# An antibody Fv against a HicB-like antitoxin, side chain by side chain

The starting design is an antibody Fv that sits across the strands and a neighboring helical surface of a bacterial HicB-like antitoxin domain-containing protein.

Target sequence: MSYKIDVVIEKDADGYYAYCPALKGCQTQGDTLEEVQANIKEAIELYLSTLSEEEKQALQKQEVLTMTLEMQVA

Starting design: VH: QVQLVQSGAEVKKPGASVKVSCKGSGYDFTRYFMHWVRQAPGQRLEWIGEIYPKHENARYNQKFKGRVTLTVDISASTAYMELSSLRSEDTAVYYCARGRRKLKALDIWGQGTLVTVSS VL: DVVMTQSPLSLPVTPGEPASISCRSSQSIDPSRSYIILNWYLQKPGQSPQLLIYGVSNRFSGVPDRFSGSGSGTDFTLKISRVEAEDVGVYYCMQLSISTSTFGQGTKVEIK

Predicted complex (target, then binder):
Amino acid sequence: MSYKIDVVIEKDADGYYAYCPALKGCQTQGDTLEEVQANIKEAIELYLSTLSEEEKQALQKQEVLTMTLEMQVA
Amino acid sequence: QVQLVQSGAEVKKPGASVKVSCKGSGYDFTRYFMHWVRQAPGQRLEWIGEIYPKHENARYNQKFKGRVTLTVDISASTAYMELSSLRSEDTAVYYCARGRRKLKALDIWGQGTLVTVSS
Amino acid sequence: DVVMTQSPLSLPVTPGEPASISCRSSQSIDPSRSYIILNWYLQKPGQSPQLLIYGVSNRFSGVPDRFSGSGSGTDFTLKISRVEAEDVGVYYCMQLSISTSTFGQGTKVEIK
Repeated sequence: MSYKIDVVIEKDADGYYAYCPALKGCQTQGDTLEEVQANIKEAIELYLSTLSEEEKQALQKQEVLTMTLEMQVA
Repeated sequence: QVQLVQSGAEVKKPGASVKVSCKGSGYDFTRYFMHWVRQAPGQRLEWIGEIYPKHENARYNQKFKGRVTLTVDISASTAYMELSSLRSEDTAVYYCARGRRKLKALDIWGQGTLVTVSS
Repeated sequence: DVVMTQSPLSLPVTPGEPASISCRSSQSIDPSRSYIILNWYLQKPGQSPQLLIYGVSNRFSGVPDRFSGSGSGTDFTLKISRVEAEDVGVYYCMQLSISTSTFGQGTKVEIK
């Protein structure tokens, strides 16, 4: 059974932070993009292993959509 | 000048709740993990959980799941740990500690808050 | 949970002599991957813990060079080349991970 899990990755001067909007508490960190991608994949696997089948089915109903808006502020 | 200042000691009865605060100063509070760690008398340090303030995204040591809640007030640069259904075994010094993503370590610690649970 | 086991638990030392503290993990810690990281902390009497070593072998800012960390896999070591009176306290190894982070039992270093 495969699941599609959306990941948001944020970078700043202190490295990378990654989290999953659909999985509360599923988050990690890393020094490089490759590192944080590997880490969040492992965090997701661990998180999903703790869920009941009902909880997993609920995940398949959710969509996470993102968009970027350019705004001018006076 | 980075520092974490915790709330004062608490004495509680079994079954009550406690909420410990941790005010961070001298850094961008929103961009660093805040961890909570406790130390019962004569025992090893025990990790309770962490929260990333920007998203208020918390995760917990499963031992405490269901009894602990981590929150933040970003406008006050303050993190909170609430522990409910207190038992005598919860008597400990509770620490907040800043997590540095780049170091992957807890670089600044609060002074600790003694929580005593007694009947 | 990754279990961290320290030895010795008590380490009386003579000032000026070397000291060595062992930490073993129940699962392998790969320093080339960042999802399980090994750190060392010192808790001096009456104080909060303080960071000494991060990422197995990196000294935190302000930590004297007499402290060094090493190891790989499941076996890690903190060494103090010449113990000073200010080095007394309890030393903890810690693994910081994407699951539950854990500490060793602590090693109490004291002057004999």

The heavy chain covers target Tyr17, Gln27 and Gln29 and brings positive charges to target Glu10, Asp12 and Asp14. The light chain meets the helical surface at target Glu35, Asn39, Glu42 and Ala43. Numbering runs sequentially along each chain, without an antibody numbering scheme.

Each candidate is built from the best design so far, called the reference, and compared with it. All structures and outcomes here come from computed models of the interface, not from measurements.

## Heavy-chain loops over the strands

Candidate 1 combines heavy-chain N57Y and R101I. Heavy-chain Asn57 hydrogen-bonds to target Tyr17, Gln27 and the Gly25 backbone. Heavy-chain Arg101 forms a salt bridge with target Asp12, hydrogen-bonds to Asp14 and the Gly15 backbone, and rests against Asp14 and Gln29.

The candidate ranks far lower. The model cannot place it reliably, so its contacts are unknown. Losing polar interactions is a plausible cause, but neither mutation can be singled out.

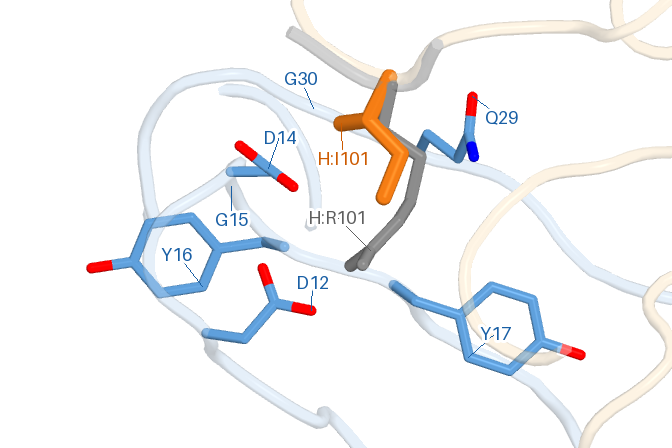
Heavy-chain R101I near target Asp12, Asp14 and Gln29, with the old side chain in gray, the new one in orange and target residues in blue. In every panel, a dashed line is a polar contact in that particular model; only those that persist from model to model count as bonds in the text.

## Light-chain CDR3 at the helix

Candidate 2 makes light-chain I98N, replacing an isoleucine that lies against target Glu42 and Ala43. Predicted affinity increases greatly, and this becomes the reference.

The asparagine keeps the contact with target Ala43 and adds hydrogen bonds to Thr28, Glu42 and the Asn39 backbone. The backbone of light-chain Tyr35 also gains a hydrogen bond to target Glu42. An amide can both donate and accept hydrogen bonds, so it probably satisfies polar groups that isoleucine only covers.

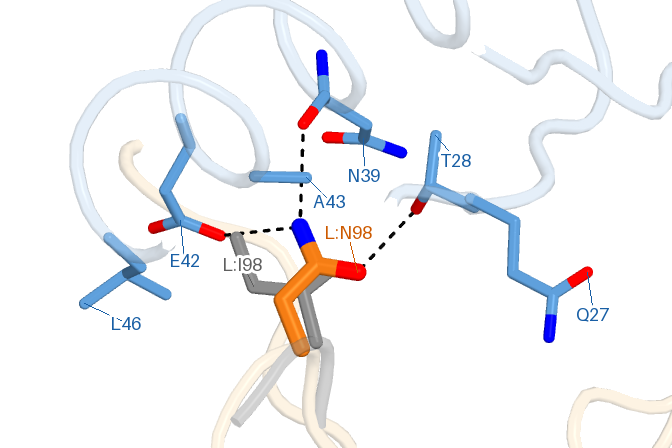
Light-chain I98N among target Thr28, Asn39, Glu42 and Ala43.

Next door, candidate 3 carries light-chain S99G, at a serine that only grazes target Leu46. It ranks about the same, and the reference stays. Glycine makes equally faint contact, suggesting that the hydroxyl contributes little.

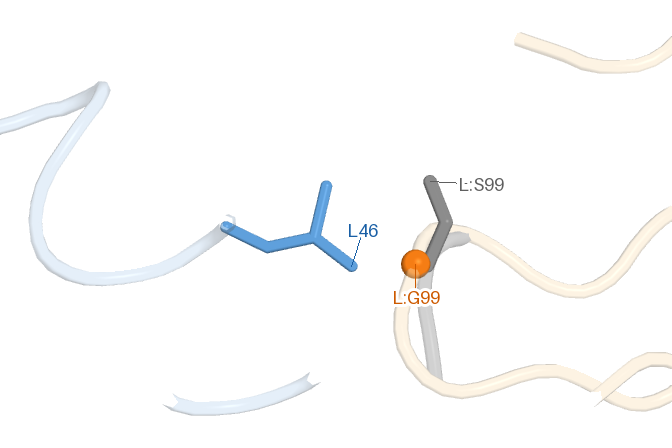
Light-chain S99G beside target Leu46.

## The acidic patch and the strand surface

Candidate 4 makes heavy-chain R101S. In the reference, this arginine engages target Asp12, Asp14, Gly15 and Gln29, and now Tyr17 too. The calculation disfavors the mutation.

Serine touches target Gln29 and hydrogen-bonds to the Asp14 backbone, but the Asp12 salt bridge is gone. Heavy-chain Tyr32, Arg100 and Lys102 also lose interactions with target Asp14, so the arginine may help position its neighbors.

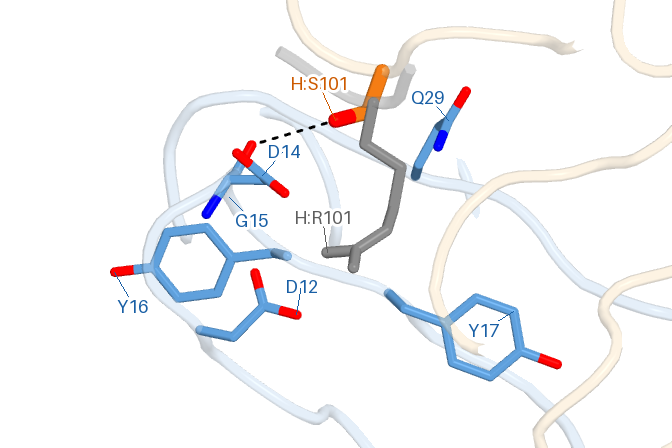
Heavy-chain R101S with target Asp12, Asp14, Gly15 and Gln29.

Candidate 5 pairs heavy-chain F33L and E50T. The phenylalanine lies against target Tyr17, Gln27 and Gln29, while the glutamate just brushes Gln27. By the model, this design is far less likely to bind.

Leucine scarcely reaches the two target glutamines, and threonine remains marginal. Heavy-chain Asn57 and Lys102 lose hydrogen bonds to target Gln27 and Asp14, respectively. Removing the broad aromatic face is a likely cause, although E50T may contribute.

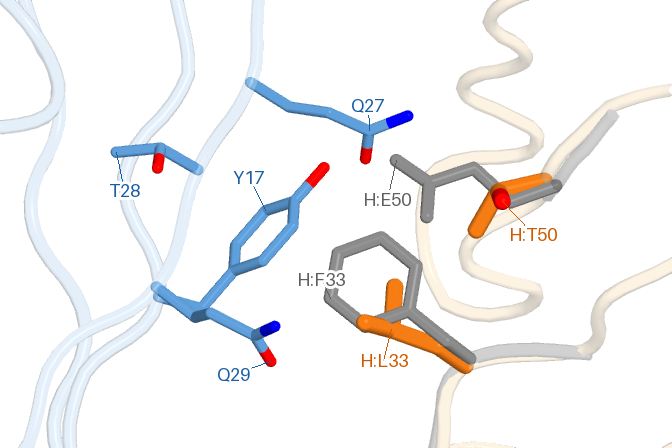
Heavy-chain F33L and E50T near target Tyr17, Gln27 and Gln29.

In candidate 6, heavy-chain H55Y replaces a histidine that hydrogen-bonds to target Glu10 and nestles against Glu10, Tyr17 and Tyr19. The ranking is essentially unchanged, and histidine stays.

Tyrosine, another ring with a polar group, reproduces those contacts. Heavy-chain Asn57 loses interactions with target Gly25 and Gln27, so these may be dispensable or offset by the larger ring.

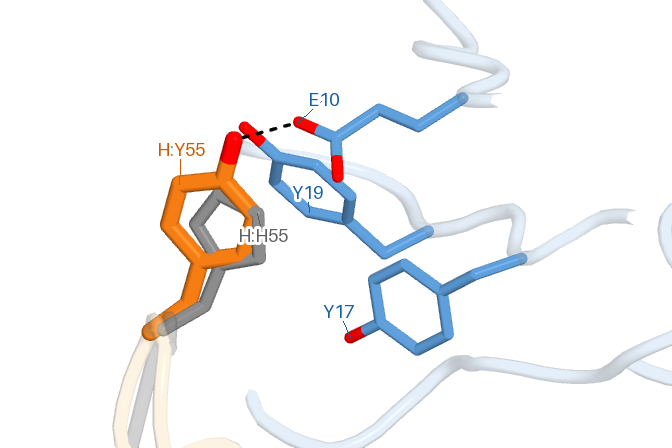
Heavy-chain H55Y beside target Glu10, Tyr17 and Tyr19.

## In and around the two CDR3 loops

Candidate 7 combines heavy-chain L106F with light-chain S101N. Neither original residue touches the target consistently. The pair ranks higher, and both mutations enter the reference.

The new residues make no stable target contact either, and heavy-chain Arg59 loses its contact with target Gly25. The contacts do not explain the gain, which could come from either mutation or both.

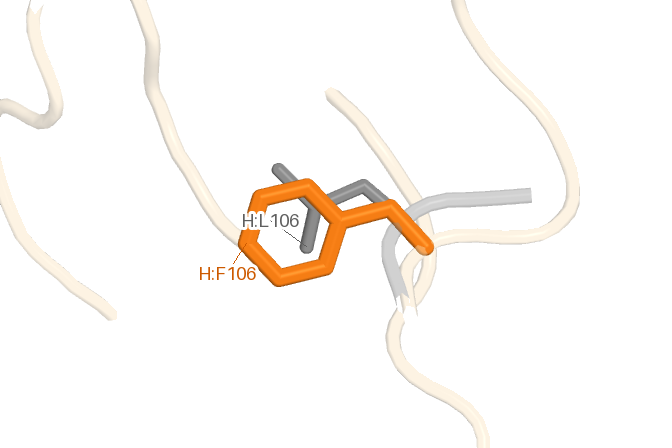
Heavy-chain L106F, with no target residue close enough to be drawn.

Candidate 8 brings together heavy-chain F33Y and light-chain L96D. The phenylalanine covers target Tyr17, Gln27 and Gln29, and the leucine skims Gln29. Predicted affinity decreases sharply.

No dependable binding geometry emerges. Fitting an extra hydroxyl or burying a new charge could be costly, but this pair cannot separate those possibilities.

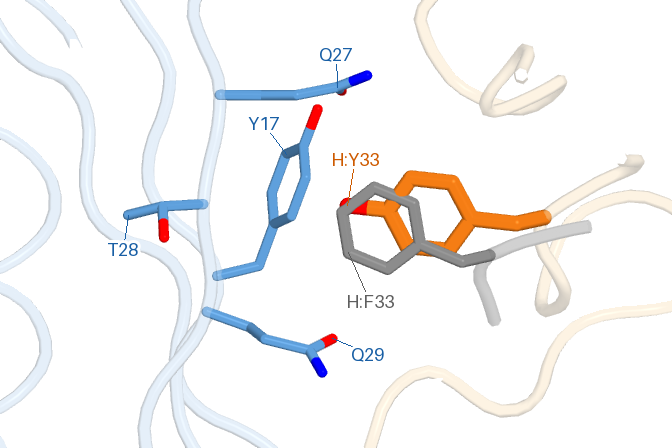
Heavy-chain F33Y near target Tyr17, Gln27, Thr28 and Gln29.

Candidate 9 makes heavy-chain R101Y, exchanging the arginine that bridges to target Asp12 and hydrogen-bonds to Asp14 and Gly15. It ranks far worse.

Tyrosine settles against target Gly15, Gln29 and Gly30 without those polar bonds. Heavy-chain Arg31 picks up a salt bridge to target Asp12, apparently too little to compensate. Neutral bulk seems a poor substitute for a flexible, positive side chain at this acidic patch.

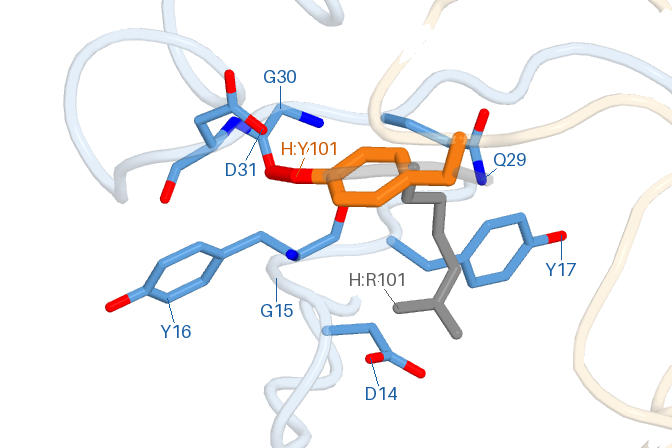
Heavy-chain R101Y with target Asp14, Gly15, Gln29 and Gly30.

Candidate 10 combines heavy-chain R101Y with light-chain S34L. The arginine holds the same acidic patch, while the serine, in the current reference, only brushes target Glu42. The calculation strongly disfavors this pair.

Leucine gains contact with target Glu35 and Asn39, and tyrosine leans on Asp14 and Gln29. However, heavy-chain Tyr32 and Arg100 lose interactions with target Asp14, and heavy-chain Asn57 loses its hydrogen bond to target Tyr17. Extra packing at the helix appears unable to replace the arginine.

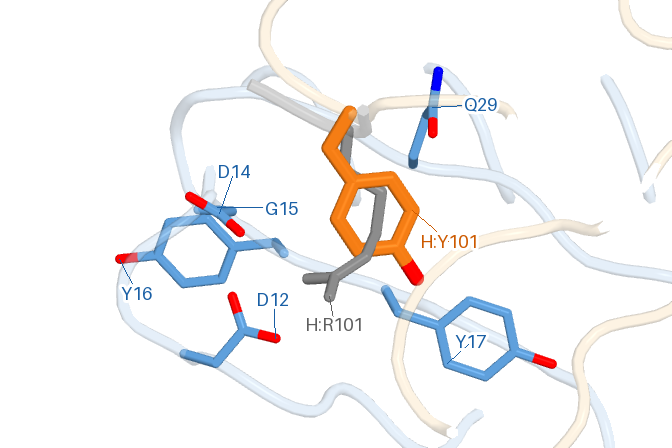
Heavy-chain R101Y near target Asp12, Asp14 and Gln29.

Candidate 11 carries light-chain N98L, at the asparagine that hydrogen-bonds to target Thr28, Glu42 and the Asn39 backbone. The model rates it less likely to bind.

Leucine merely rests against target Glu42. Together with the earlier isoleucine, this suggests that the site rewards hydrogen bonding over hydrophobic bulk of similar size.

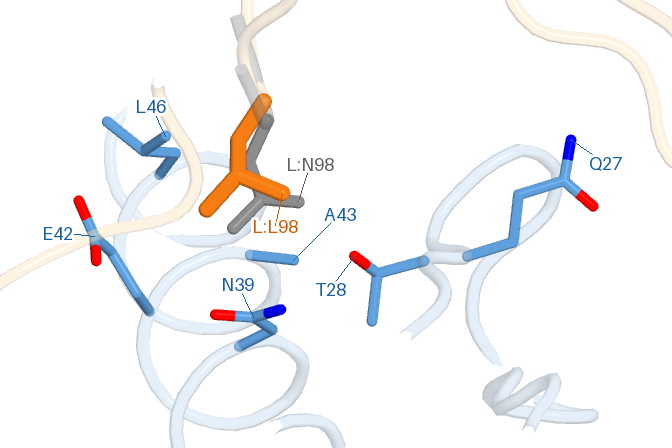
Light-chain N98L among target Thr28, Asn39, Glu42 and Ala43.

## Between target Gln29 and the helix

Candidate 12 makes heavy-chain F33G, removing the ring that lies on target Tyr17, Gln27 and Gln29. It ranks much lower.

Glycine has no lasting target contact, and the surroundings rearrange. Heavy-chain Tyr32, His55 and Asn57 lose interactions, while new ones form with target Asp14 and Gly25. This single mutation supports the idea that the ring helps seat the heavy-chain loops on the strands.

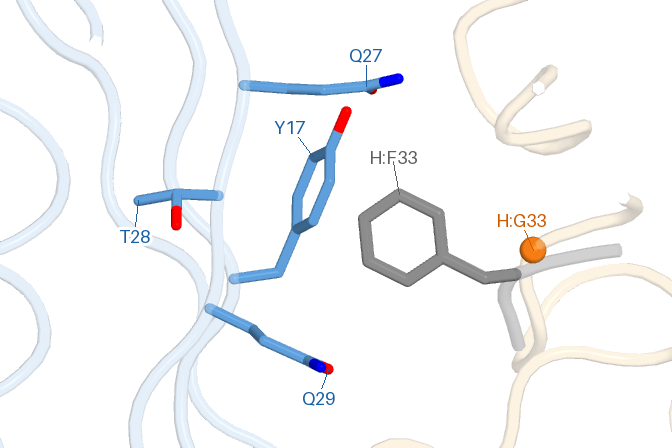
Heavy-chain F33G opposite target Tyr17, Gln27 and Gln29.

In candidate 13, heavy-chain K104G removes a lysine that forms a salt bridge with target Glu35. Predicted affinity holds about level, and the reference keeps its lysine.

Glycine only grazes target Gln29. The salt bridge may be worth little overall, as often happens when water competes well for both charges.

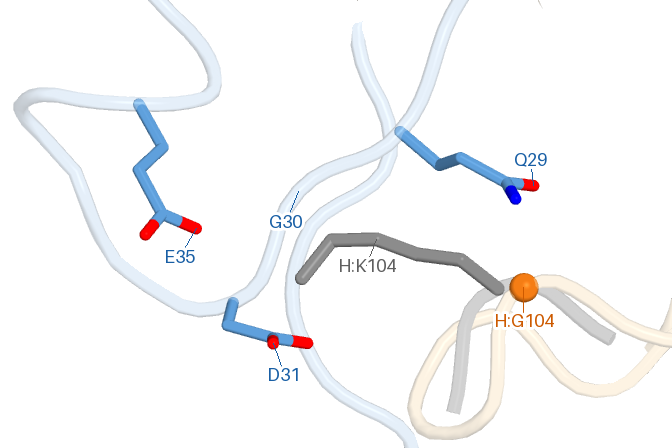
Heavy-chain K104G near target Gln29, Asp31 and Glu35.

Candidate 14 pairs heavy-chain F33Y with light-chain Y35D. The phenylalanine contacts target Tyr17, Gln27 and Gln29, while the light-chain tyrosine touches target Asn39 and bonds to Glu42 through its own backbone. The pair ranks worse.

Heavy-chain Tyr33 preserves the ring contacts and adds a hydrogen bond to the target Thr28 backbone. Light-chain Asp35, however, puts a negative charge near target Glu42. Repulsion is a plausible explanation, though neither mutation is tested alone.

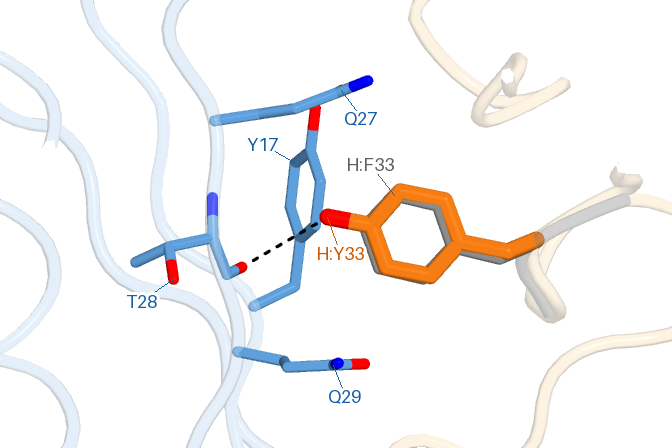
Heavy-chain F33Y with target Tyr17, Gln27, Thr28 and Gln29.

Candidate 15 makes light-chain Y35F, taking the hydroxyl off the tyrosine that meets target Asn39 and Glu42. The calculation favors it, and it becomes the reference.

Phenylalanine retains the contact with target Asn39 and the backbone hydrogen bond to Glu42, and now also touches Gln29. Without the hydroxyl, the ring may fit more closely between strand and helix.

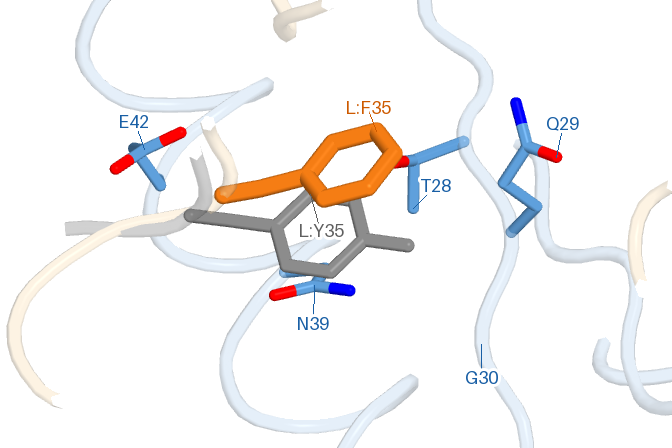
Light-chain Y35F among target Gln29, Asn39 and Glu42.

## The whole interface

Candidate 15 is the best of the series and ranks far higher than the start, with a confidently predicted interface. It carries heavy-chain L106F and light-chain Y35F, I98N and S101N.

Final design: VH: QVQLVQSGAEVKKPGASVKVSCKGSGYDFTRYFMHWVRQAPGQRLEWIGEIYPKHENARYNQKFKGRVTLTVDISASTAYMELSSLRSEDTAVYYCARGRRKLKAFDIWGQGTLVTVSS VL: DVVMTQSPLSLPVTPGEPASISCRSSQSIDPSRSFIILNWYLQKPGQSPQLLIYGVSNRFSGVPDRFSGSGSGTDFTLKISRVEAEDVGVYYCMQLSNSTNTFGQGTKVEIK

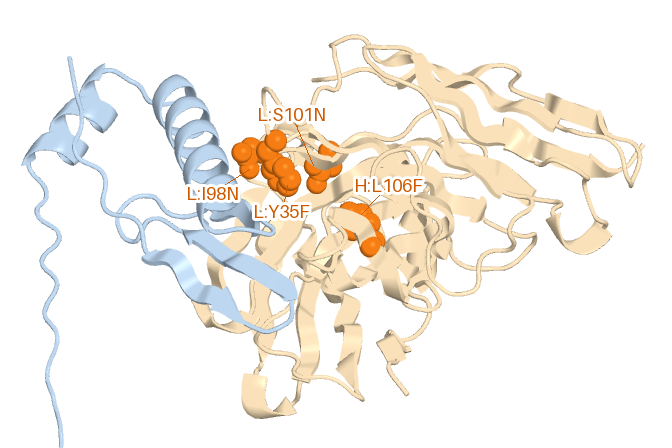
The final complex, with the target in pale blue, the binder in pale orange and side chains that differ from the start as orange spheres.

The predictions favor arginine at heavy-chain position 101, facing target Asp12 and Asp14, and a phenylalanine ring at heavy-chain position 33, covering the strands. At the helix, they favor a hydrogen-bonding asparagine at light-chain position 98 and phenylalanine at light-chain position 35. Heavy-chain Phe106 and light-chain Asn101 are favored as a pair, for reasons that remain unclear. Heavy-chain positions 55 and 104 and light-chain position 99 tolerate the replacements tried.

By the model, the things to avoid are trading heavy-chain Arg101 for a neutral residue, shrinking heavy-chain Phe33, putting a hydrophobic side chain at light-chain position 98 and, probably, placing a negative charge beside target Glu42.